Editing a nanobody against ClpS

The target is the bacterial ATP-dependent Clp protease adaptor ClpS: MAAVSLHRASSAGRPETIDSSRRDFGWRTILFNCDCHSFQQVAFQLVKAIRCDFQRGLALANVVHLTGSATVFKGSRERCEAVSEVLGAIGLRVTVDQ

The starting nanobody, numbered sequentially rather than by an antibody scheme, is: QVQLVESGGGLVQAGGSLRLSCTASGYTFSILYLAWYRQAPGKERELVAAILSDGLANYADSVKGRFTISRDNTKNTVSLQMDSLKPEDTAVYYCNALLYDSSTGRQYSFWGQGTQVTVSS

Here is the predicted structure of the unmutated complex.
Amino acid sequence: MAAVSLHRASSAGRPETIDSSRRDFGWRTILFNCDCHSFQQVAFQLVKAIRCDFQRGLALANVVHLTGSATVFKGSRERCEAVSEVLGAIGLRVTVDQ
Amino acid sequence: QVQLVESGGGLVQAGGSLRLSCTASGYTFSILYLAWYRQAPGKERELVAAILSDGLANYADSVKGRFTISRDNTKNTVSLQMDSLKPEDTAVYYCNALLYDSSTGRQYSFWGQGTQVTVSS
Repeated sequence: MAAVSLHRASSAGRPETIDSSRRDFGWRTILFNCDCHSFQQVAFQLVKAIRCDFQRGLALANVVHLTGSATVFKGSRERCEAVSEVLGAIGLRVTVDQ
Repeated sequence: QVQLVESGGGLVQAGGSLRLSCTASGYTFSILYLAWYRQAPGKERELVAAILSDGLANYADSVKGRFTISRDNTKNTVSLQMDSLKPEDTAVYYCNALLYDSSTGRQYSFWGQGTQVTVSS
């Protein structure tokens, strides 16, 4: 069981710190709904990607299904892109923005 | 038995604000999310906002920037602050809870009775 999803992403923002090349924050990883995976498959991949427990992965999967897309992770650009890679590995549609 | 009780609906002029409240009780399973839906006459029920137990919120595009969902886990209360109301927001608003039984893997959806929101022009 699955559903088809559509997009929205924005890539603008500021880094966390003002005076250095330190970590930037305020980035987000957005997961889109699809018809290609079950809720359980998506929840397991979220556990792997964002290191949450299964119940949170299942809750996020349900919210993505209900809203068409949802923010599943917030952090630095590097971490958001790493999450995006893990989710994309099974064909989930994912964007990173700020 | 699970009960969801809504309050806070009413009549308000366009541009005004209302705050809806819903208290959940009688559940023994984990709450995956709490949500507000709405249904206008002649239309399908649609999601307005959902909030997870840790406070992560998601909104329908039509209400982003105007509505804010929040929850008080100590009172098992979810609220919807509705600002900058438009006549298009006129609907019956329903509280919804999605519960998860980890022992069976089943999910259960429960609904309140609804509260009327009317926005006059």

All structures and binding effects reported here are predictions, not measurements.

1. Does changing leucine 52 to arginine enhance affinity over the starting design, our first incumbent? No, predicted affinity is greatly diminished. The binder's Leu52, in CDR2, rests against target Arg56, Ala59 and Leu60, and the variant has no reliable placement. A positive charge probably suits neither this largely nonpolar patch nor the target's nearby arginine.

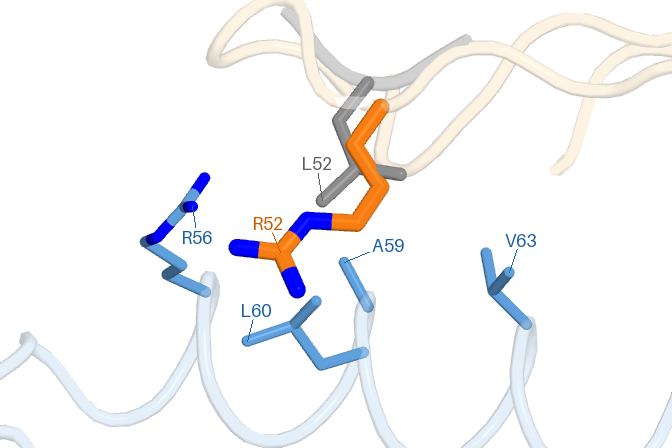
Leucine 52 to arginine near target Arg56, Ala59 and Leu60, with the old side chain gray, the new one orange and target residues blue. Only one of the repeated predictions is pictured each time, with dashes for its possible hydrogen bonds; some don't hold up in repeat predictions, and the text doesn't count them.

2. Do leucine 52 to phenylalanine, leucine 56 to aspartate and leucine 98 to valine together make a better binder? No, a much poorer one is predicted, with an uncertain pose. Besides the binder's Leu52, these edits replace its Leu56, which grazes target Arg56, Leu60 and Thr71, and its CDR3 Leu98, which meets target Asn62. No single edit can be blamed.

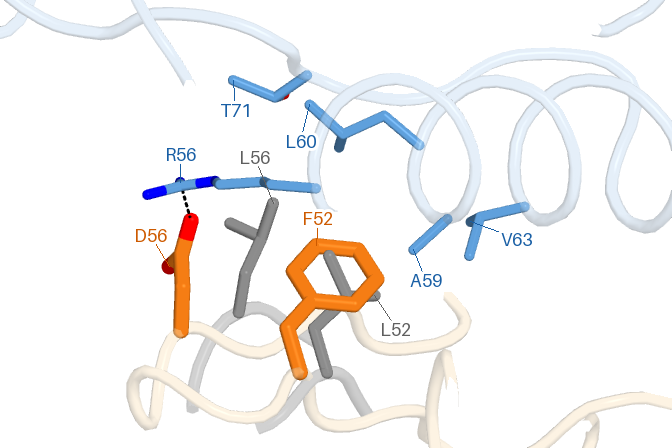
Leucine 52 to phenylalanine and leucine 56 to aspartate near target Arg56, Leu60 and Thr71.

3. What effect does tyrosine 33 to alanine have on affinity? Predicted affinity decreases. The CDR1 tyrosine covers target Asn62, Val63 and Leu66, whereas the variant cannot be placed dependably. A methyl group is probably too small to cover this stretch of helix.

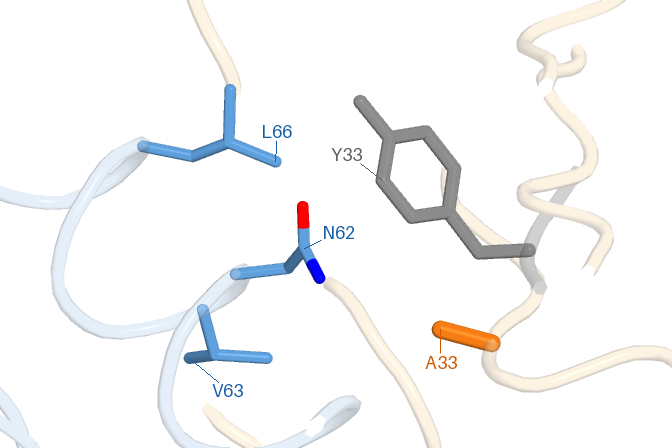
Tyrosine 33 to alanine near target Asn62, Val63 and Leu66.

4. Leucine 98 to aspartate, glutamine 107 to leucine and tyrosine 108 to valine: gain, loss or wash? A large predicted loss, with no settled pose. In the incumbent's CDR3, Leu98 touches target Asn62, Gln107 hydrogen-bonds to it, and Tyr108 makes no lasting contact. Burying a charge or removing the bond could each be costly.

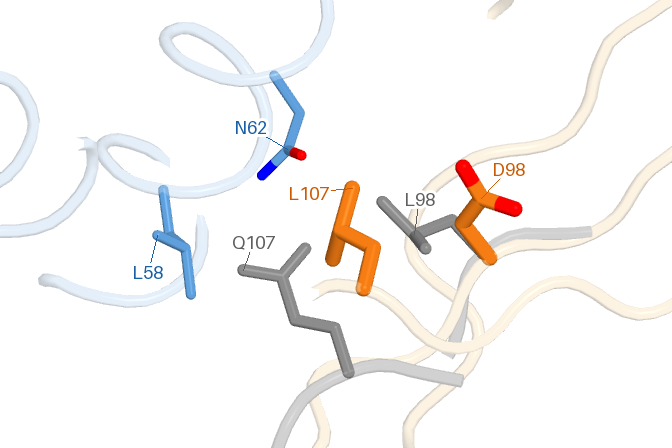
Glutamine 107 to leucine and leucine 98 to aspartate near target Leu58 and Asn62.

5. What is the expected effect of leucine 98 to tyrosine, tyrosine 100 to proline and glutamine 107 to leucine? Binding is expected to diminish sharply, and the pose is unresolved. Both CDR3 partners of target Asn62 change again, and the binder loses the Tyr100 ring that lies against target Gln55 and Leu58. Proline may also distort the loop.

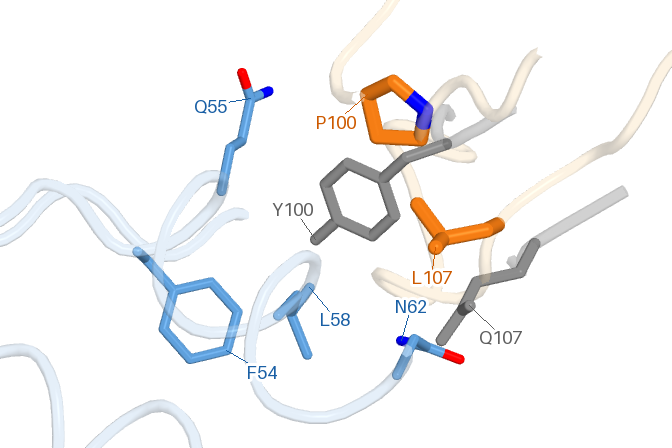
Glutamine 107 to leucine and tyrosine 100 to proline near target Gln55, Leu58 and Asn62.

6. Does binding go down after leucine 52 to serine? Yes, it falls steeply in the prediction, and no trustworthy pose emerges. Small, polar serine presumably cannot replace leucine's hydrophobic contact with target Ala59, Leu60 and the stalk of Arg56.

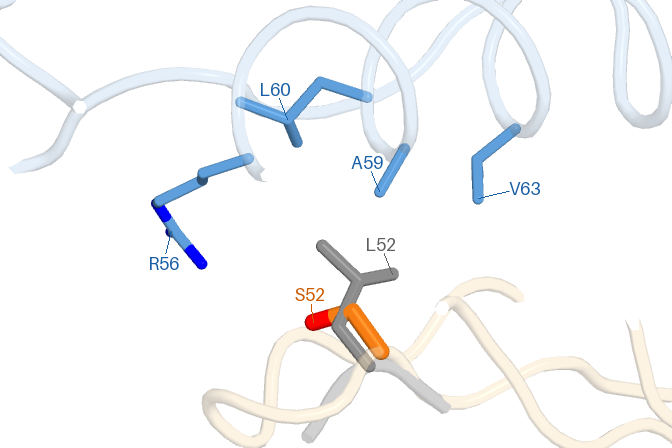
Leucine 52 to serine near target Arg56, Ala59 and Leu60.

7. Does asparagine 58 to serine enhance affinity? No, predicted affinity is comparable, so the incumbent stays. The CDR2 asparagine contacts target Val63 and Ala70, while serine only brushes Val63 and Thr67. The asparagine's contacts therefore seem to contribute little.

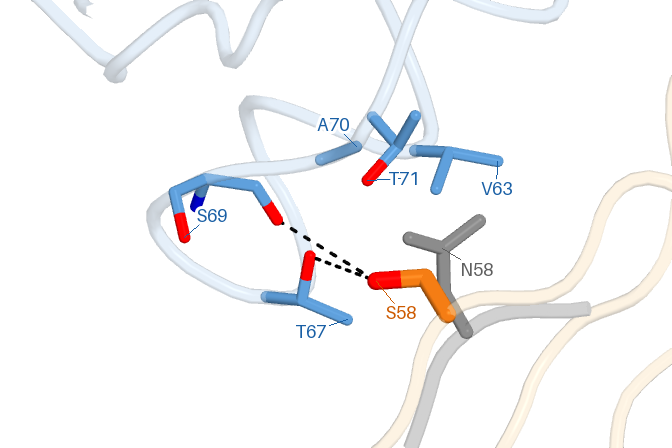
Asparagine 58 to serine near target Val63, Thr67 and Ala70.

8. Does tyrosine 33 to leucine make a better binder? Yes, it is predicted to, and this variant becomes the incumbent. Tyrosine touches target Asn62, Val63 and Leu66; leucine settles against Ala59 and Val63. A branched hydrocarbon may fit these small nonpolar residues better than a ring, while supplying bulk that alanine lacks.

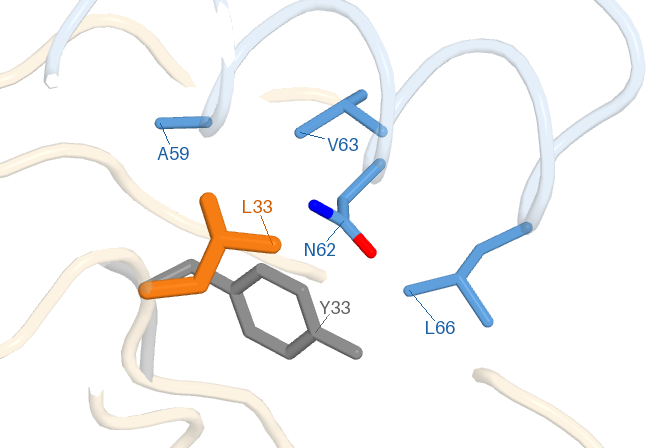
Tyrosine 33 to leucine near target Ala59, Asn62, Val63 and Leu66.

9. How do leucine 32 to isoleucine, leucine 33 to phenylalanine and asparagine 58 to tryptophan affect affinity? Predicted affinity decreases. In CDR1, Ile32 keeps target Leu58 and Ala59 but loses Gln55, and Phe33 trades target Val63 for Asn62. The binder's Trp58 still meets target Val63. Elsewhere the binder gains contacts with target Phe39, Gln40 and Arg56, but its Leu52 leaves target Leu60 and its Gln107 leaves target Leu58. The added bulk may disturb the fit along the helix.

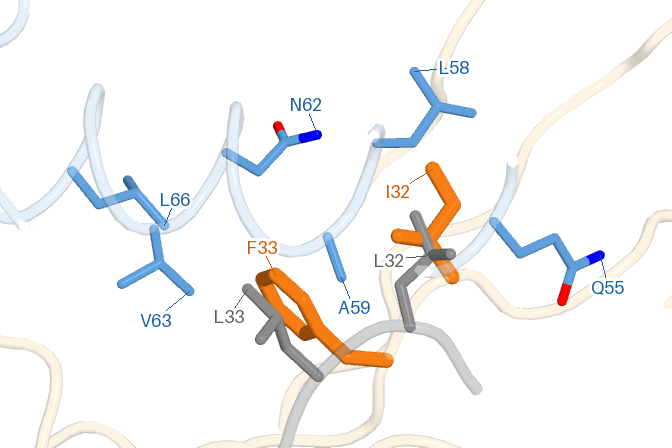
Leucine 32 to isoleucine and leucine 33 to phenylalanine near target Gln55, Ala59, Asn62 and Val63.

10. Leucine 32 to phenylalanine, leucine 33 to phenylalanine and asparagine 58 to serine: gain, loss or wash? A heavy predicted loss, with the pose in doubt. The serine edit alone was neutral earlier, so suspicion falls on the adjacent rings. They may crowd target Gln55, Leu58, Ala59 and Val63, where the two leucines fit.

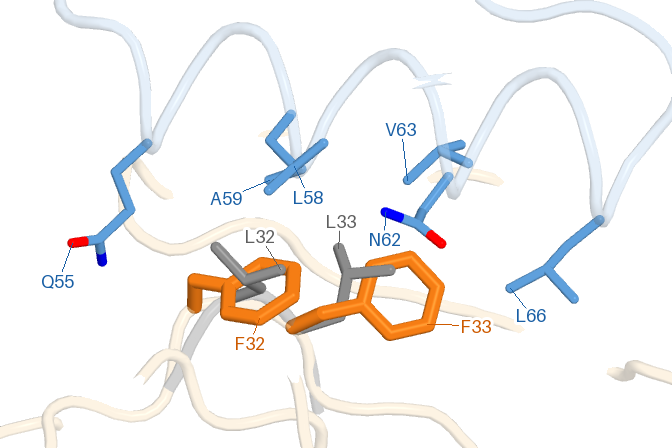
Leucines 32 and 33 to phenylalanine near target Gln55, Leu58, Ala59 and Val63.

11. What should tyrosine 100 to serine do to binding? It is expected to weaken it greatly. The incumbent's Tyr100 lies against target Phe54 and Leu58, and the variant finds no convincing pose. Serine keeps a hydroxyl but lacks the broad ring that these hydrophobic residues seem to need.

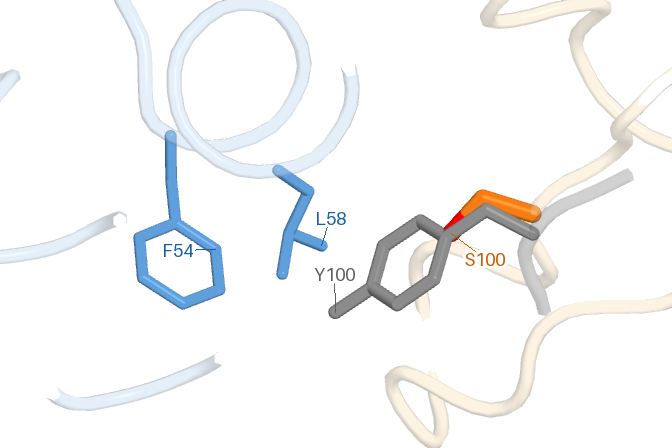
Tyrosine 100 to serine near target Phe54 and Leu58.

12. Does binding go down with leucine 52 to tryptophan? Yes, predicted binding drops far, and the placement is unreliable. Tryptophan is hydrophobic but probably too bulky for the space leucine fills beside target Arg56, Ala59 and Leu60.

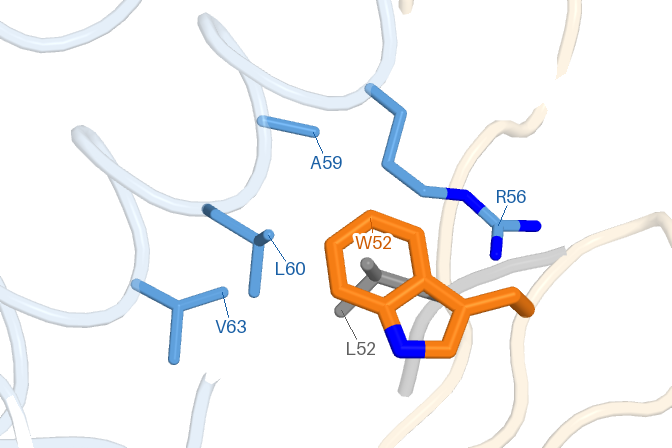
Leucine 52 to tryptophan near target Arg56, Ala59 and Leu60.

13. Does tyrosine 100 to leucine enhance affinity? No, predicted affinity is much diminished. The new leucine retains contact with target Leu58 but not Phe54. Together with the serine result, this suggests that the position needs tyrosine's reach or aromatic face, beyond simple hydrophobicity.

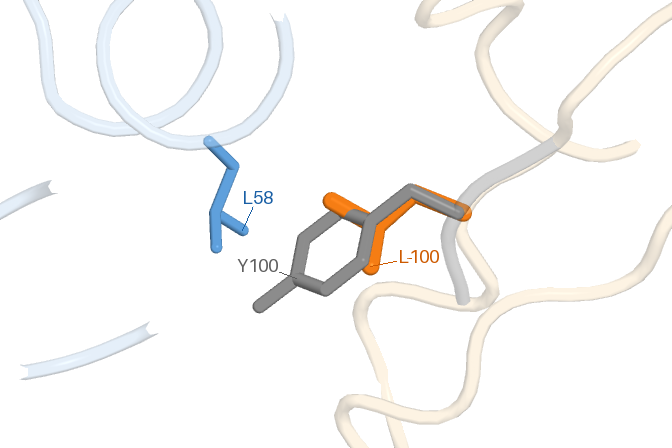
Tyrosine 100 to leucine near target Leu58.

14. Does leucine 56 to aspartate, on its own, make a better binder? Yes, it is predicted to bind better and becomes the incumbent. Leucine only skims target Arg56, Leu60 and Thr71, whereas aspartate forms a salt bridge with Arg56, as the binder's Asp54 does. Charge pairing likely explains the gain, and the loss in variant 2 probably arose from its other edits.

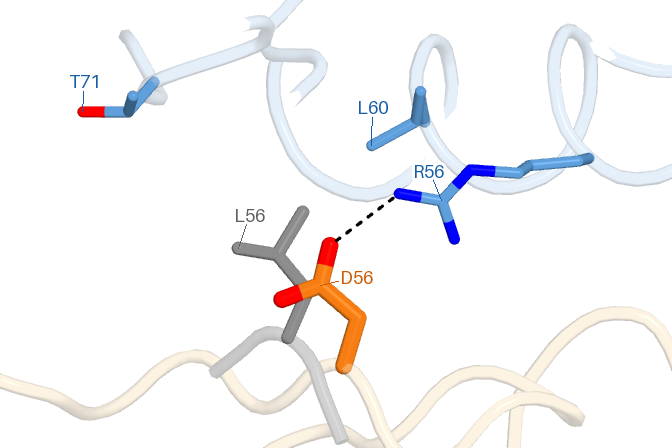
Leucine 56 to aspartate near target Arg56, Leu60 and Thr71.

15. How do aspartate 56 to leucine, leucine 99 to glycine and glutamine 107 to leucine affect affinity? Predicted affinity decreases greatly, and no clear pose remains. The edits remove the new salt bridge and replace the binder's Gln107, which touches target Leu58 and hydrogen-bonds to Asn62. The binder's Leu99 has no steady target contact, but glycine there may loosen CDR3.

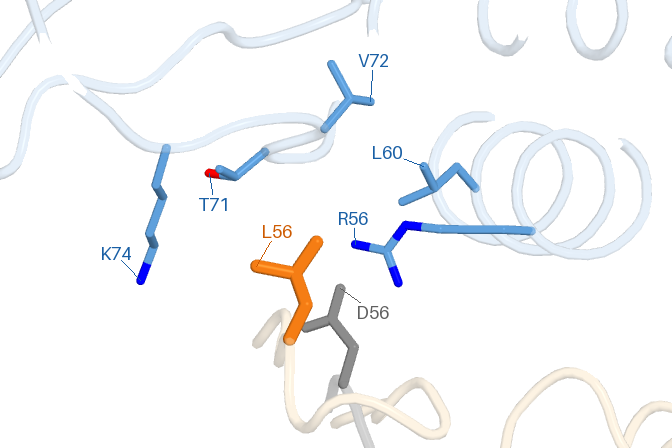
Aspartate 56 to leucine near target Arg56, Leu60 and Thr71.

16. Leucine 33 to glycine: gain, loss or wash? A large predicted loss, with an ill-defined pose. Glycine has no side chain to meet target Val63 as leucine does. As with alanine, too little bulk is the likely problem.

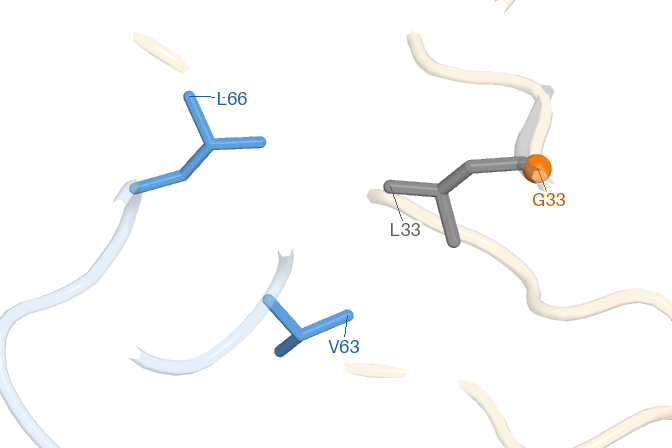
Leucine 33 to glycine near target Val63 and Leu66.

17. What is the expected effect of leucine 52 to tyrosine? Binding is expected to diminish greatly. Tyrosine still touches target Arg56, Ala59 and Leu60, but the binder shifts. Its Ser30 loses a hydrogen bond to target Gln55, its Leu32 leaves target Ala59, and its Asn58 leaves target Val63. The ring apparently fits only at the expense of other contacts.

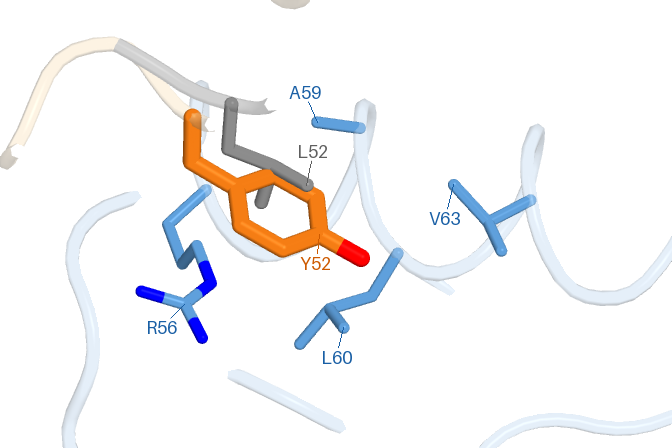
Leucine 52 to tyrosine near target Arg56, Ala59 and Leu60.

18. Does binding go down after glutamine 107 to methionine? No, predicted binding stays level, and the edit is not kept. Methionine gives up the hydrogen bond to target Asn62, retains Leu58 and reaches Phe39, while the binder's Tyr100 gains target Gln55. The added packing seems to offset the lost bond.

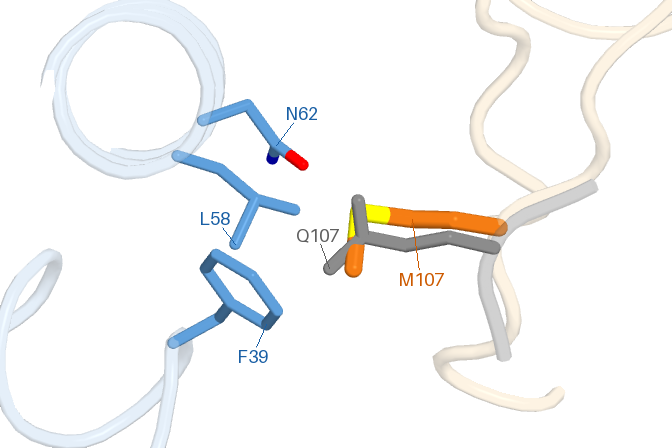
Glutamine 107 to methionine near target Phe39, Leu58 and Asn62.

19. Do serine 30 to threonine, asparagine 58 to histidine and glutamine 107 to methionine together enhance affinity? Yes, predicted affinity is enhanced, and all three are kept. In CDR1, Thr30 only grazes target Gln55, where serine made a hydrogen bond. The binder's His58 keeps target Val63, and its Met107 and Tyr100 repeat the contacts of variant 18. Since methionine alone was neutral, the gain appears to need at least one other edit, but the contacts do not explain it.

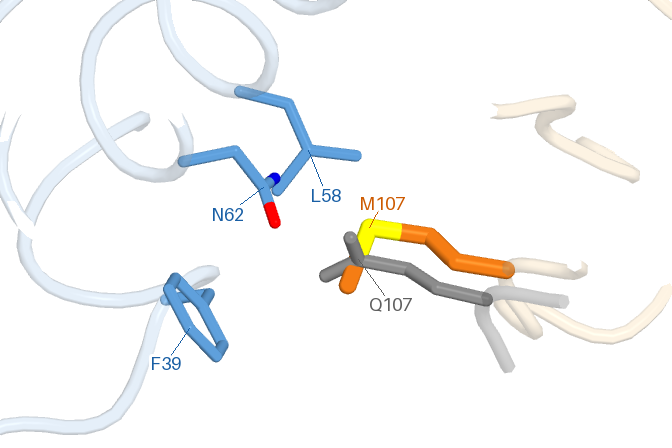
Glutamine 107 to methionine near target Phe39, Leu58 and Asn62.

Variant 19 is the best design overall. It carries Thr30, Leu33, Asp56, His58 and Met107, has a confidently modelled interface, and is predicted to bind far better than the start.

Its sequence is: QVQLVESGGGLVQAGGSLRLSCTASGYTFTILLLAWYRQAPGKERELVAAILSDGDAHYADSVKGRFTISRDNTKNTVSLQMDSLKPEDTAVYYCNALLYDSSTGRMYSFWGQGTQVTVSS

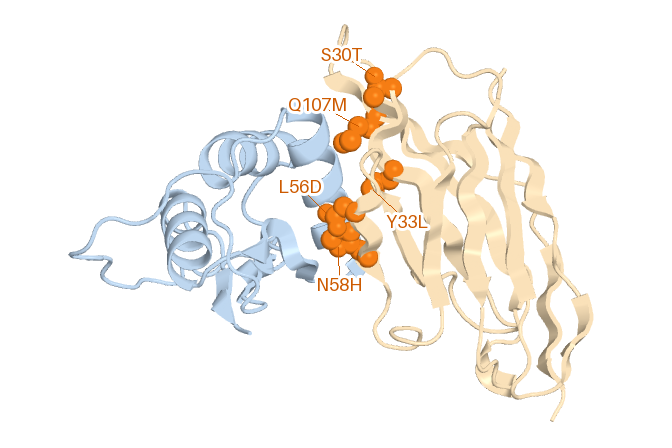
The final complex, with the target pale blue, the binder pale orange and side chains that differ from the start as orange spheres.

The predictions favor a binder that lays well-sized hydrophobic side chains along the target helix around Leu58, Ala59, Leu60 and Val63. Binder positions 33 and 52 both favor leucine, and position 100 favors tyrosine against target Phe54, Gln55 and Leu58. Aspartates at binder positions 54 and 56 pair with target Arg56. The binder's Leu32 and Leu98, edited only in combinations, and its untested framework Leu47 add further packing. Binder positions 58 and 107 are more tolerant: the former accepts small or medium polar residues, the latter glutamine or methionine.

The predictions argue against arginine, serine or bulky rings at binder position 52, alanine or glycine at 33, paired phenylalanines at 32 and 33, and loss of the ring at 100.